Q: A phenylalanine on a helix of the target, an F-box domain-containing protein from Gigasporaceae, meets several aromatic side chains of a designed nanobody.

The target is: MIFQSKSRQKQRRSYFQSLAPETFLQICTYLSPIDLLSLSKVCKQFYNDLSIVESSTTIQKIWQQSRLKFMPYRILGPPKGMNERNYIRLLIEEKCLFCGKKSRTSKTYWDIGVRACLSCFKKRTTTGYQLFCSDPTACKILRFIPYTKAKNGTKTYWKFLIKSKINEYNSLFENDRFEWFCQQSKQVESIECELASRWHEDYINKLK

The starting nanobody is: EVQLVESGGGLVQAGGSLRLSCVASGINIDVHFIAWYRQPPGNERDWVATIFLFFIKYADSVKGRFTVSRDNAKNTLYLQMNSLEPEDTATYYCWDYDSDIWGQGTLVTVSS

In silico complex, binder last:
């Protein structure tokens, strides 16, 4: 197998695709996050093999170990509810989640775990003052919603998180609301700790 | 354009189960805030459940009995309804936050 010509390039591609699933996955353990993402775009078979992270500890470990090996300043794992593949996409892909455009104004908003350009962020967020003027009842639950600080210190909130929290509150029987407030307070403390860690890791990564 | 089409409604006895589907077009349900609502006969629409990215939330009245899931390959949102009660009788709608588009609804009737 020393000589390979252009006429045999089709056979080489078929050989790689014909590998046993276990052998394919073993090869994937050596690939960087960018390589894994590129490989998952080659064909439907590879996409399916690499995208089942939720149901396979092996696939999850492949993505995780790739991140840890090739991104040494990204030690924190995915936020709760996010799989390793999507976390790597969040860390690497420069496109805004909402519009798909690459923009130098894009940043990661850890409060909801997305990359968004400034335009899409502004469109989908509001301030406490704007919320007070438009929906004073929503202000009761504002303390339970994670926010992003603007450069001028203004707290900005994702409109769909506000809507979700209002829906929860309005669906409660009156006698359940006190316990709900207690649970929300505890949840916010946990979220604040996680967000602080995520922003710190981002800061460290920017120093490089 | 954005379209949402619900299906899977019908008549079921109390204690039974149904699975509703919401097929979306014009949007990618994986990145949209989508919710299930229901409108009981003669009443206003009530929120049932929401899914956005990896966040899923349920109204207390359905928590533990209803489950939201999605199939991104089919661009379809599901509502699995178990342990149905007569009070669950309603027309069920899916709704997209960004577009403010509602589906046409699917009727669920739970008989005693």
């Amino acid at each position: 197998m020393i000589f390979q010509s252009k006429s045999r390039q089709k056979q080489r591609r078929s050989y790689f695709q014909s590998l046993a699933p276990e052998t394919f996955l073993q090869i994937c353990t050596y690939l960087s996050p960018i390589d894994l993402l590129s490989l998952s775009k080659v064909c439907k078979q590879f996409y399916n093999d690499l995208s089942i992270v939720e149901s396979s500890t092996t696939i999850q470990k492949i993505w995780q170990q790739s991140r840890l090996k090739f991104m040494p300043y990204r030690i924190l794992g995915p936020p709760k509810g996010m799989n390793e593949r999507n976390y790597i996409r969040l860390l690497i892909e420069e496109k805004c989640l909402f519009c798909g455009k690459k923009s130098r104004t894009s940043k990661t908003y850890w409060d909801i775990g997305v990359r968004a350009c400034l335009s899409c962020f502004k469109k989908r967020t509001t301030t406490g003052y704007q919320l007070f003027c438009s929906d004073p009842t929503a202000c009761k639950i504002l303390r339970f919603i994670p926010y992003t600080k603007a450069k001028n210190g203004t707290k900005t909130y994702w409109k769909f998180l506000i809507k979700s929290k209002i829906n929860e509150y309005n669906s409660l029987f009156e006698n359940d609301r006190f316990e709900w407030f207690c649970q929300q307070s505890k949840q916010v403390e946990s979220i604040e700790c996680e967000l602080a860690s995520r922003w710190h890791e981002d800061y460290i990564n920017k120093l490089k | 354009e954005v379209q949402l089409v619900e299906s899977g409604g019908g008549l079921v006895q109390a204690g039974g189960s149904l699975r509703l589907s919401c097929v979306a077009s014009g949007i990618n349900i994986d990145v949209h805030f989508i919710a299930w609502y229901r409108q009981p006969p003669g009443n206003e629409r009530d929120w049932v459940a929401t899914i956005f990215l990896f966040f899923i939330k349920y109204a207390d009245s359905v928590k533990g009995r209803f489950t939201v899931s999605r199939d991104n390959a089919k661009n379809t949102l599901y509502l699995q309804m178990n342990s149905l009660e007569p009070e669950d009788t309603a027309t069920y709608y899916c709704w997209d936050y960004d577009s403010d588009i509602w589906g046409q609804g699917t009727l669920v009737t739970v008989s005693s």

How do they fit together?

A: Structures and binding outcomes here are all computed, with no experimental measurement behind them. Numbering is sequential along each chain, not by an antibody scheme. That phenylalanine is target F160, contacted by binder F33 in CDR1, F52 in CDR2 and Y97 in CDR3. Framework W47 rests farther along the same helix.

Q: What does F33→I + F54→I + A59→G do?

A: Predicted affinity falls sharply. Originally F33 lies against target F160, K163 and S164, while in CDR2, F54 covers the target's K80–M82 loop and A59 grazes S171. The candidate cannot be placed reliably, so no single change can be blamed.

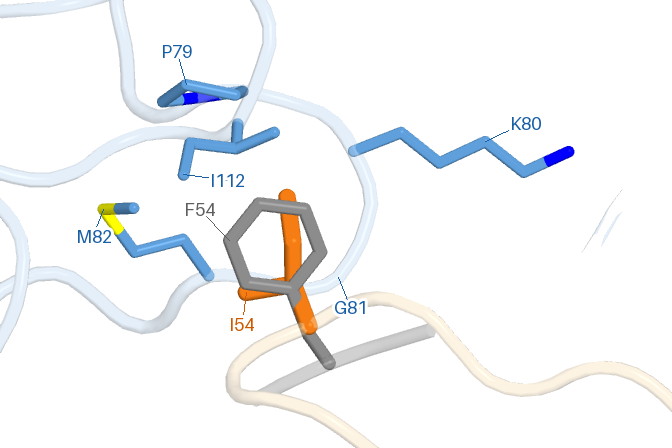
F54→I beside target K80, G81 and M82, with the old side chain gray, the new one orange and target residues blue. These views use one predicted model apiece and draw its polar contacts as dashes; the discussion ignores those that don't recur across predictions.

Q: And F33→Y + F52→V?

A: The pair is predicted to be tolerated, without gain, so the start remains the incumbent, the best design so far. The hydroxyl-bearing Y33 hydrogen-bonds to target N167, while the smaller V52 keeps target F160 but loses I112. These effects may cancel.

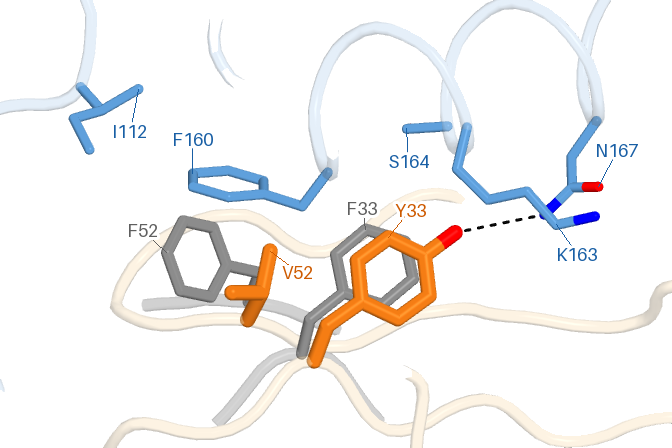
F33→Y + F52→V with target I112, F160 and N167.

Q: What about F52→W + Y97→F + D98→Y?

A: It comes out far behind in the prediction, with no dependable placement. Binder D98 can no longer form its salt bridge to target R124, and tryptophan may crowd target F160, but either explanation is an inference.

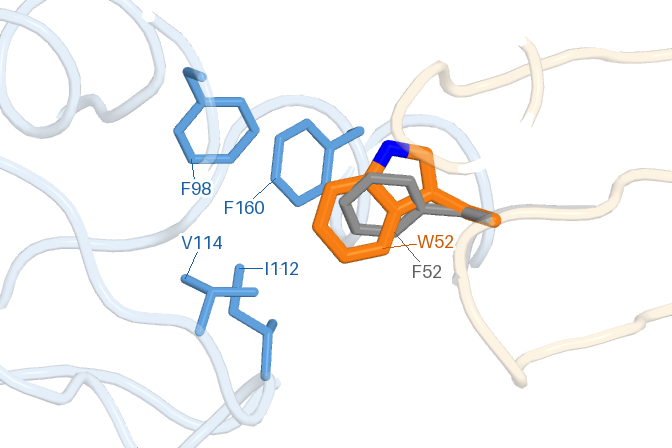
F52→W, laid onto the earlier design's pose, with target F98, I112 and F160.

Q: How does F33→G + F52→Y + F54→I fare?

A: Predicted affinity falls. Glycine removes a ring that lies against target F160 and K163, a plausible cost, though the candidate's position is too uncertain to show new contacts.

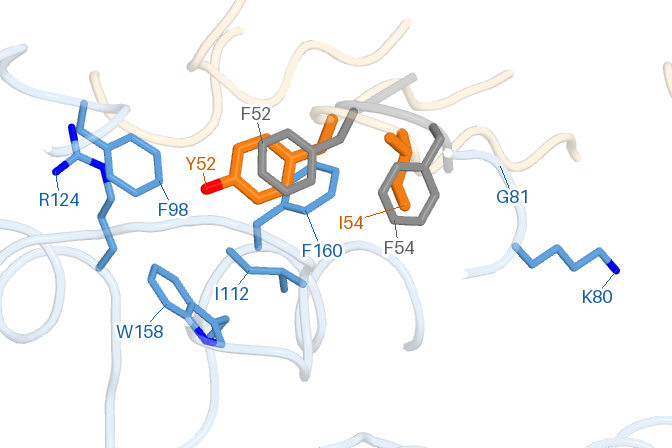
F52→Y + F54→I near target G81, I112 and F160.

Q: What happens with F55→Y + Y97→D?

A: Predicted affinity rises, making this the incumbent. In CDR2, Y55 contacts target F160 where F55 contacted I112. Binder D97 trades aromatic packing for a salt bridge with target K163. Charge pairing may help, but neither change is isolated.

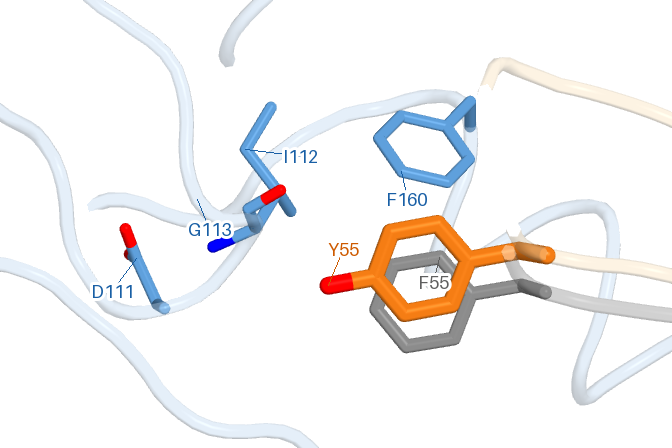
F55→Y with target I112 and F160.

Q: And D30→E + F54→I + K57→T?

A: It comes out ahead in the prediction and is carried forward. Binder position 54 shifts from target N86 to G81, T57 in CDR2 gives up the salt bridge to target E168, and position 30 in CDR1 has no stable contact either way. Elsewhere, binder V31 gains target F98 and binder F33 gains K163, so improved packing may outweigh the lost bridge.

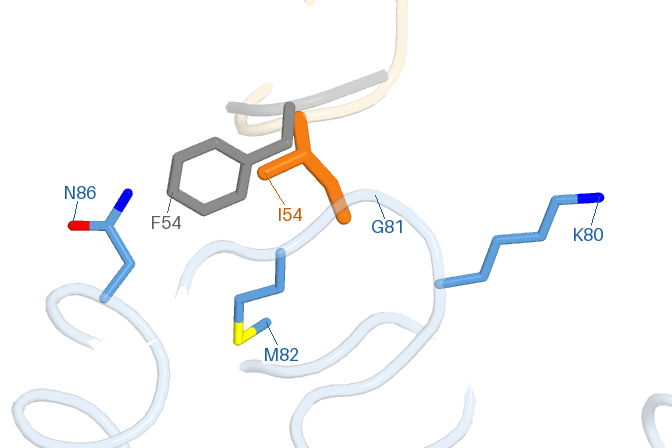
F54→I with target G81, M82 and N86.

Q: What does F33→Y + F52→V do on this incumbent?

A: Predicted affinity holds about level, and neither change is kept. Y33 again hydrogen-bonds to target N167, while V52 retains target F160 but no longer reaches F98.

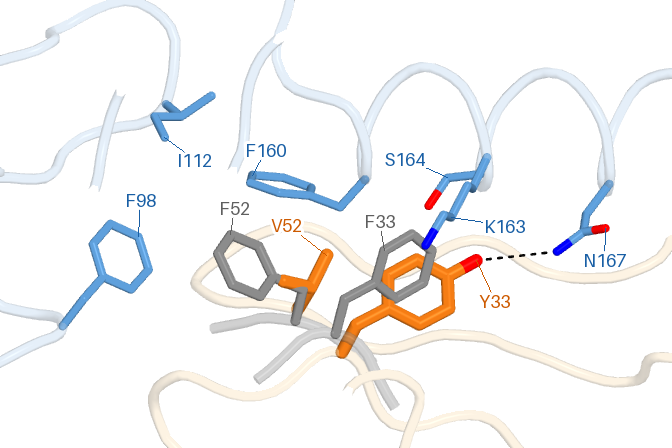
F33→Y + F52→V among target F98, F160 and N167.

Q: How about H32→N + F52→V + Y55→H?

A: This is predicted to be tolerated, and the incumbent stays. Position 32 in CDR1 has no lasting contact before or after, and V52 loses target F98. H55 hydrogen-bonds to the target backbone at D111 instead of I112 and adds packing with L161, perhaps compensating.

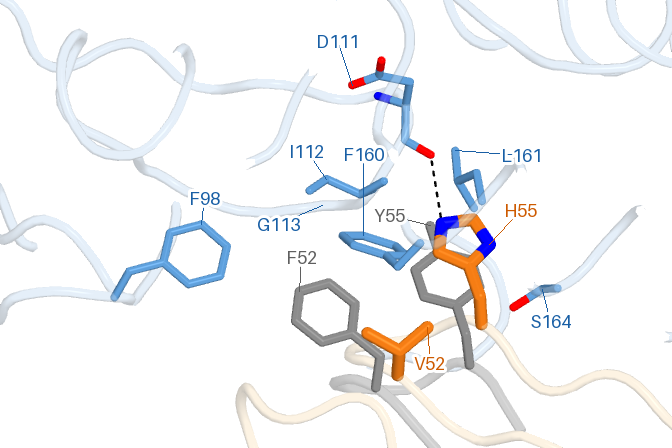
F52→V + Y55→H with target F98, D111, I112 and L161.

Q: What does L53→I do alone?

A: It is predicted to be advantageous and joins the incumbent. Both side chains at this CDR2 position lie against target L97 and V114, and binder Y55 loses its hydrogen bond to the target backbone, so the contacts do not explain the gain.

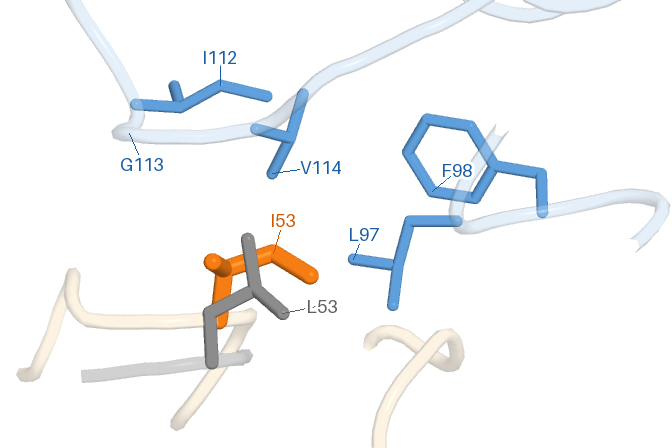
L53→I beside target L97 and V114.

Q: And F33→Y + I54→Q + D97→R?

A: Predicted affinity falls steeply. Binder R97 loses the salt bridge to target K163, replacing a complementary charge with a like one, and polar Q54 loses target I112. Y33 keeps the ring's packing. A new bridge from binder E30 to target R89 is apparently insufficient compensation.

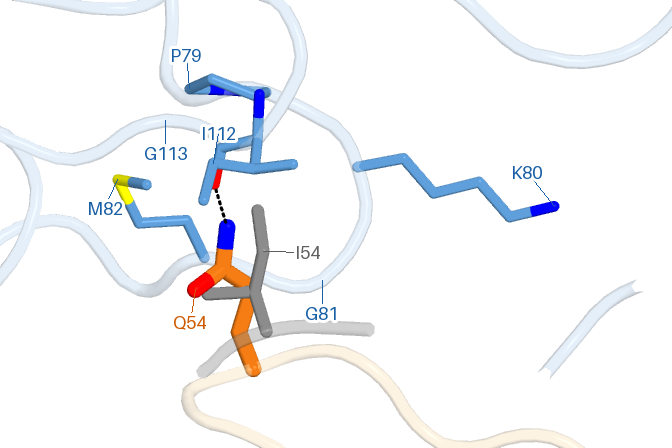
I54→Q with target G81, M82 and I112.

Q: What comes of E30→Q + T57→I + D97→T?

A: The combination is predicted to be severely damaging, and no trustworthy arrangement emerges. Binder E30 and T57 only graze the target in the incumbent, so removing the acid paired with target K163 is a reasonable, unproven suspect.

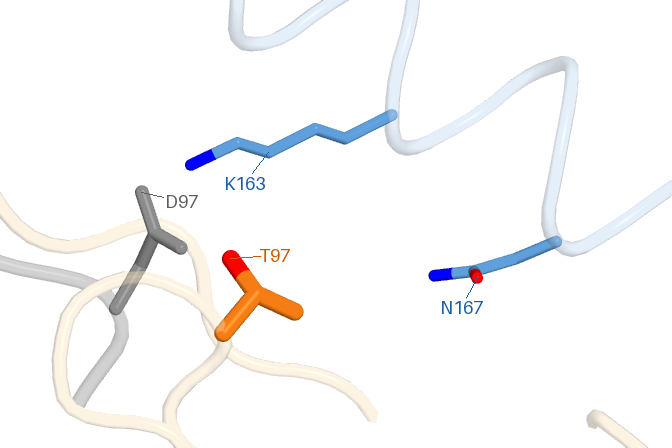
D97→T near target K163 and N167.

Q: How does F33→E fare?

A: It comes out behind in the prediction. E33 still contacts target F160 and forms a salt bridge with K163, while binder D97 loses its packing against that lysine. An aromatic ring seems to suit this spot better than another acid.

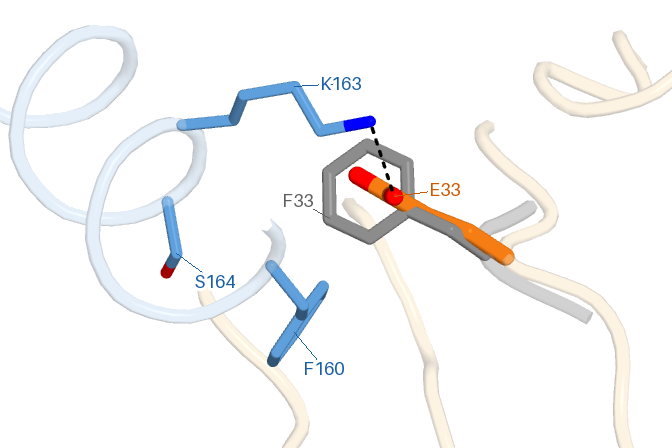
F33→E with target F160, K163 and S164.

Q: What about E30→M + T57→S?

A: Predicted affinity is essentially unchanged, so the incumbent stands. M30 only brushes target L97, and S57 exchanges a glancing contact with target S164 for packing against E168.

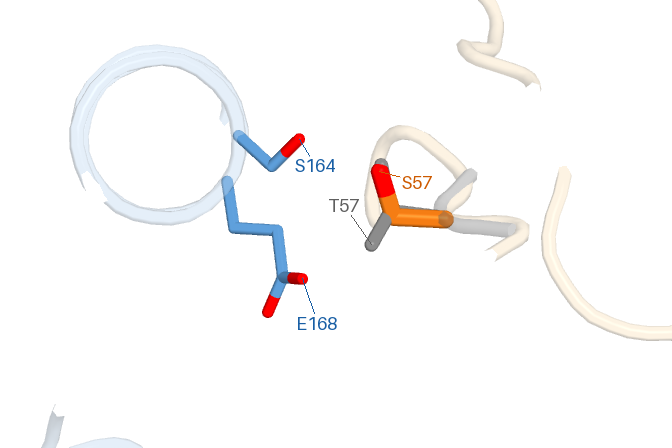
T57→S with target S164 and E168.

Q: And F52→V + I53→A + S99→N?

A: Predicted affinity falls. V52 loses target F98, A53 gives up close packing with target L97 and V114, and position 99 in CDR3 has no consistent contact. Since F52→V is tolerated in other candidates, shortening I53, alone or together with F52, is the likelier cost.

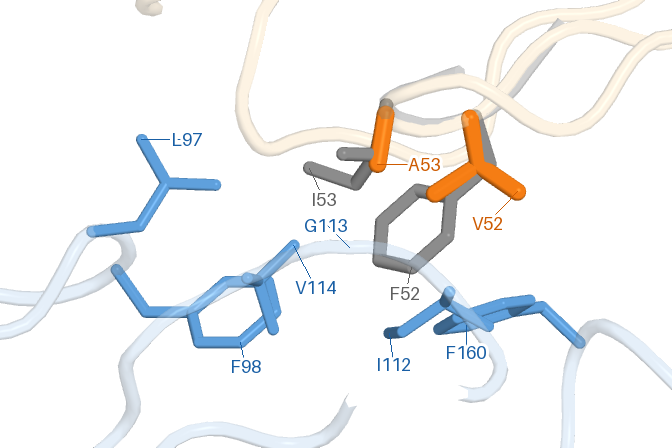
F52→V + I53→A beside target L97, F98 and V114.

Q: What does T50→S + Y55→T + D97→E do?

A: It comes out ahead in the prediction and becomes the incumbent. S50 in CDR2 stays marginal, T55 keeps target L161 but leaves F160 and S164, and binder E97 only skims target K163, without the salt bridge. Binder T57 gains packing with target S164, while I53 loses V114. These contacts do not account for the improvement.

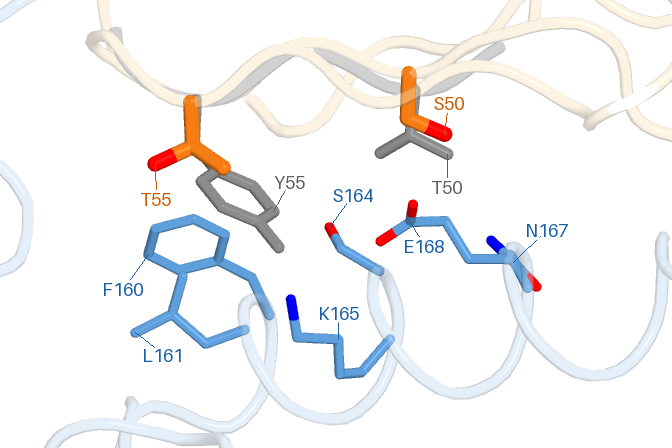
T50→S + Y55→T with target F160, L161, S164 and N167.

Q: How about I54→Y + T57→G + A59→V?

A: This is predicted to be damaging. Y54 loses target I112 and G57 loses target S164. V59 settles against target S171, but framework D60 loses its backbone hydrogen bond there, and framework K63 its salt bridge to target E168. Any of these losses could contribute.

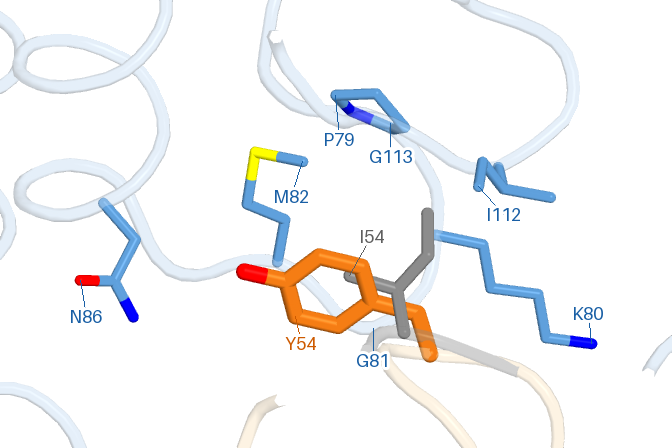
I54→Y near target G81, M82 and I112.

Q: Which design is best overall?

A: The incumbent carrying D30→E + T50→S + L53→I + F54→I + F55→T + K57→T + Y97→E. It comes out far ahead of the start in the prediction, with a confidently modelled interface.

Its sequence is: EVQLVESGGGLVQAGGSLRLSCVASGINIEVHFIAWYRQPPGNERDWVASIFIITITYADSVKGRFTVSRDNAKNTLYLQMNSLEPEDTATYYCWDEDSDIWGQGTLVTVSS

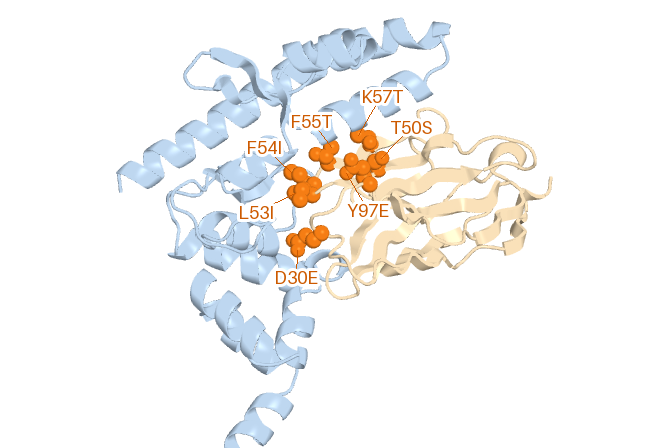
The whole final complex, target pale blue and binder pale orange, with side chains that differ from the start as orange spheres.

Q: What does this target want from a binder?

A: The predictions favor hydrophobic cover of target F160 and F98, supplied by binder V31, F33 and F52. Tyrosine at 33 with valine at 52 is tolerated. Isoleucine is preferred to leucine at 53, and binder I54 fits target G81, M82 and I112. Small threonines at 55 and 57 suffice against target L161 and S164, with framework W47 covering the helix beyond.

Around that core, binder E30 pairs with target R89, binder K63 with target E168, and binder D60 hydrogen-bonds to target S171. The predictions also lean toward an acid at binder 97, although its salt bridge is dispensable. They disfavor glutamate at 33 and, on evidence from combined changes only, removing that ring in other ways, shrinking 53 to alanine, placing glutamine or tyrosine at 54, or putting arginine or threonine at 97.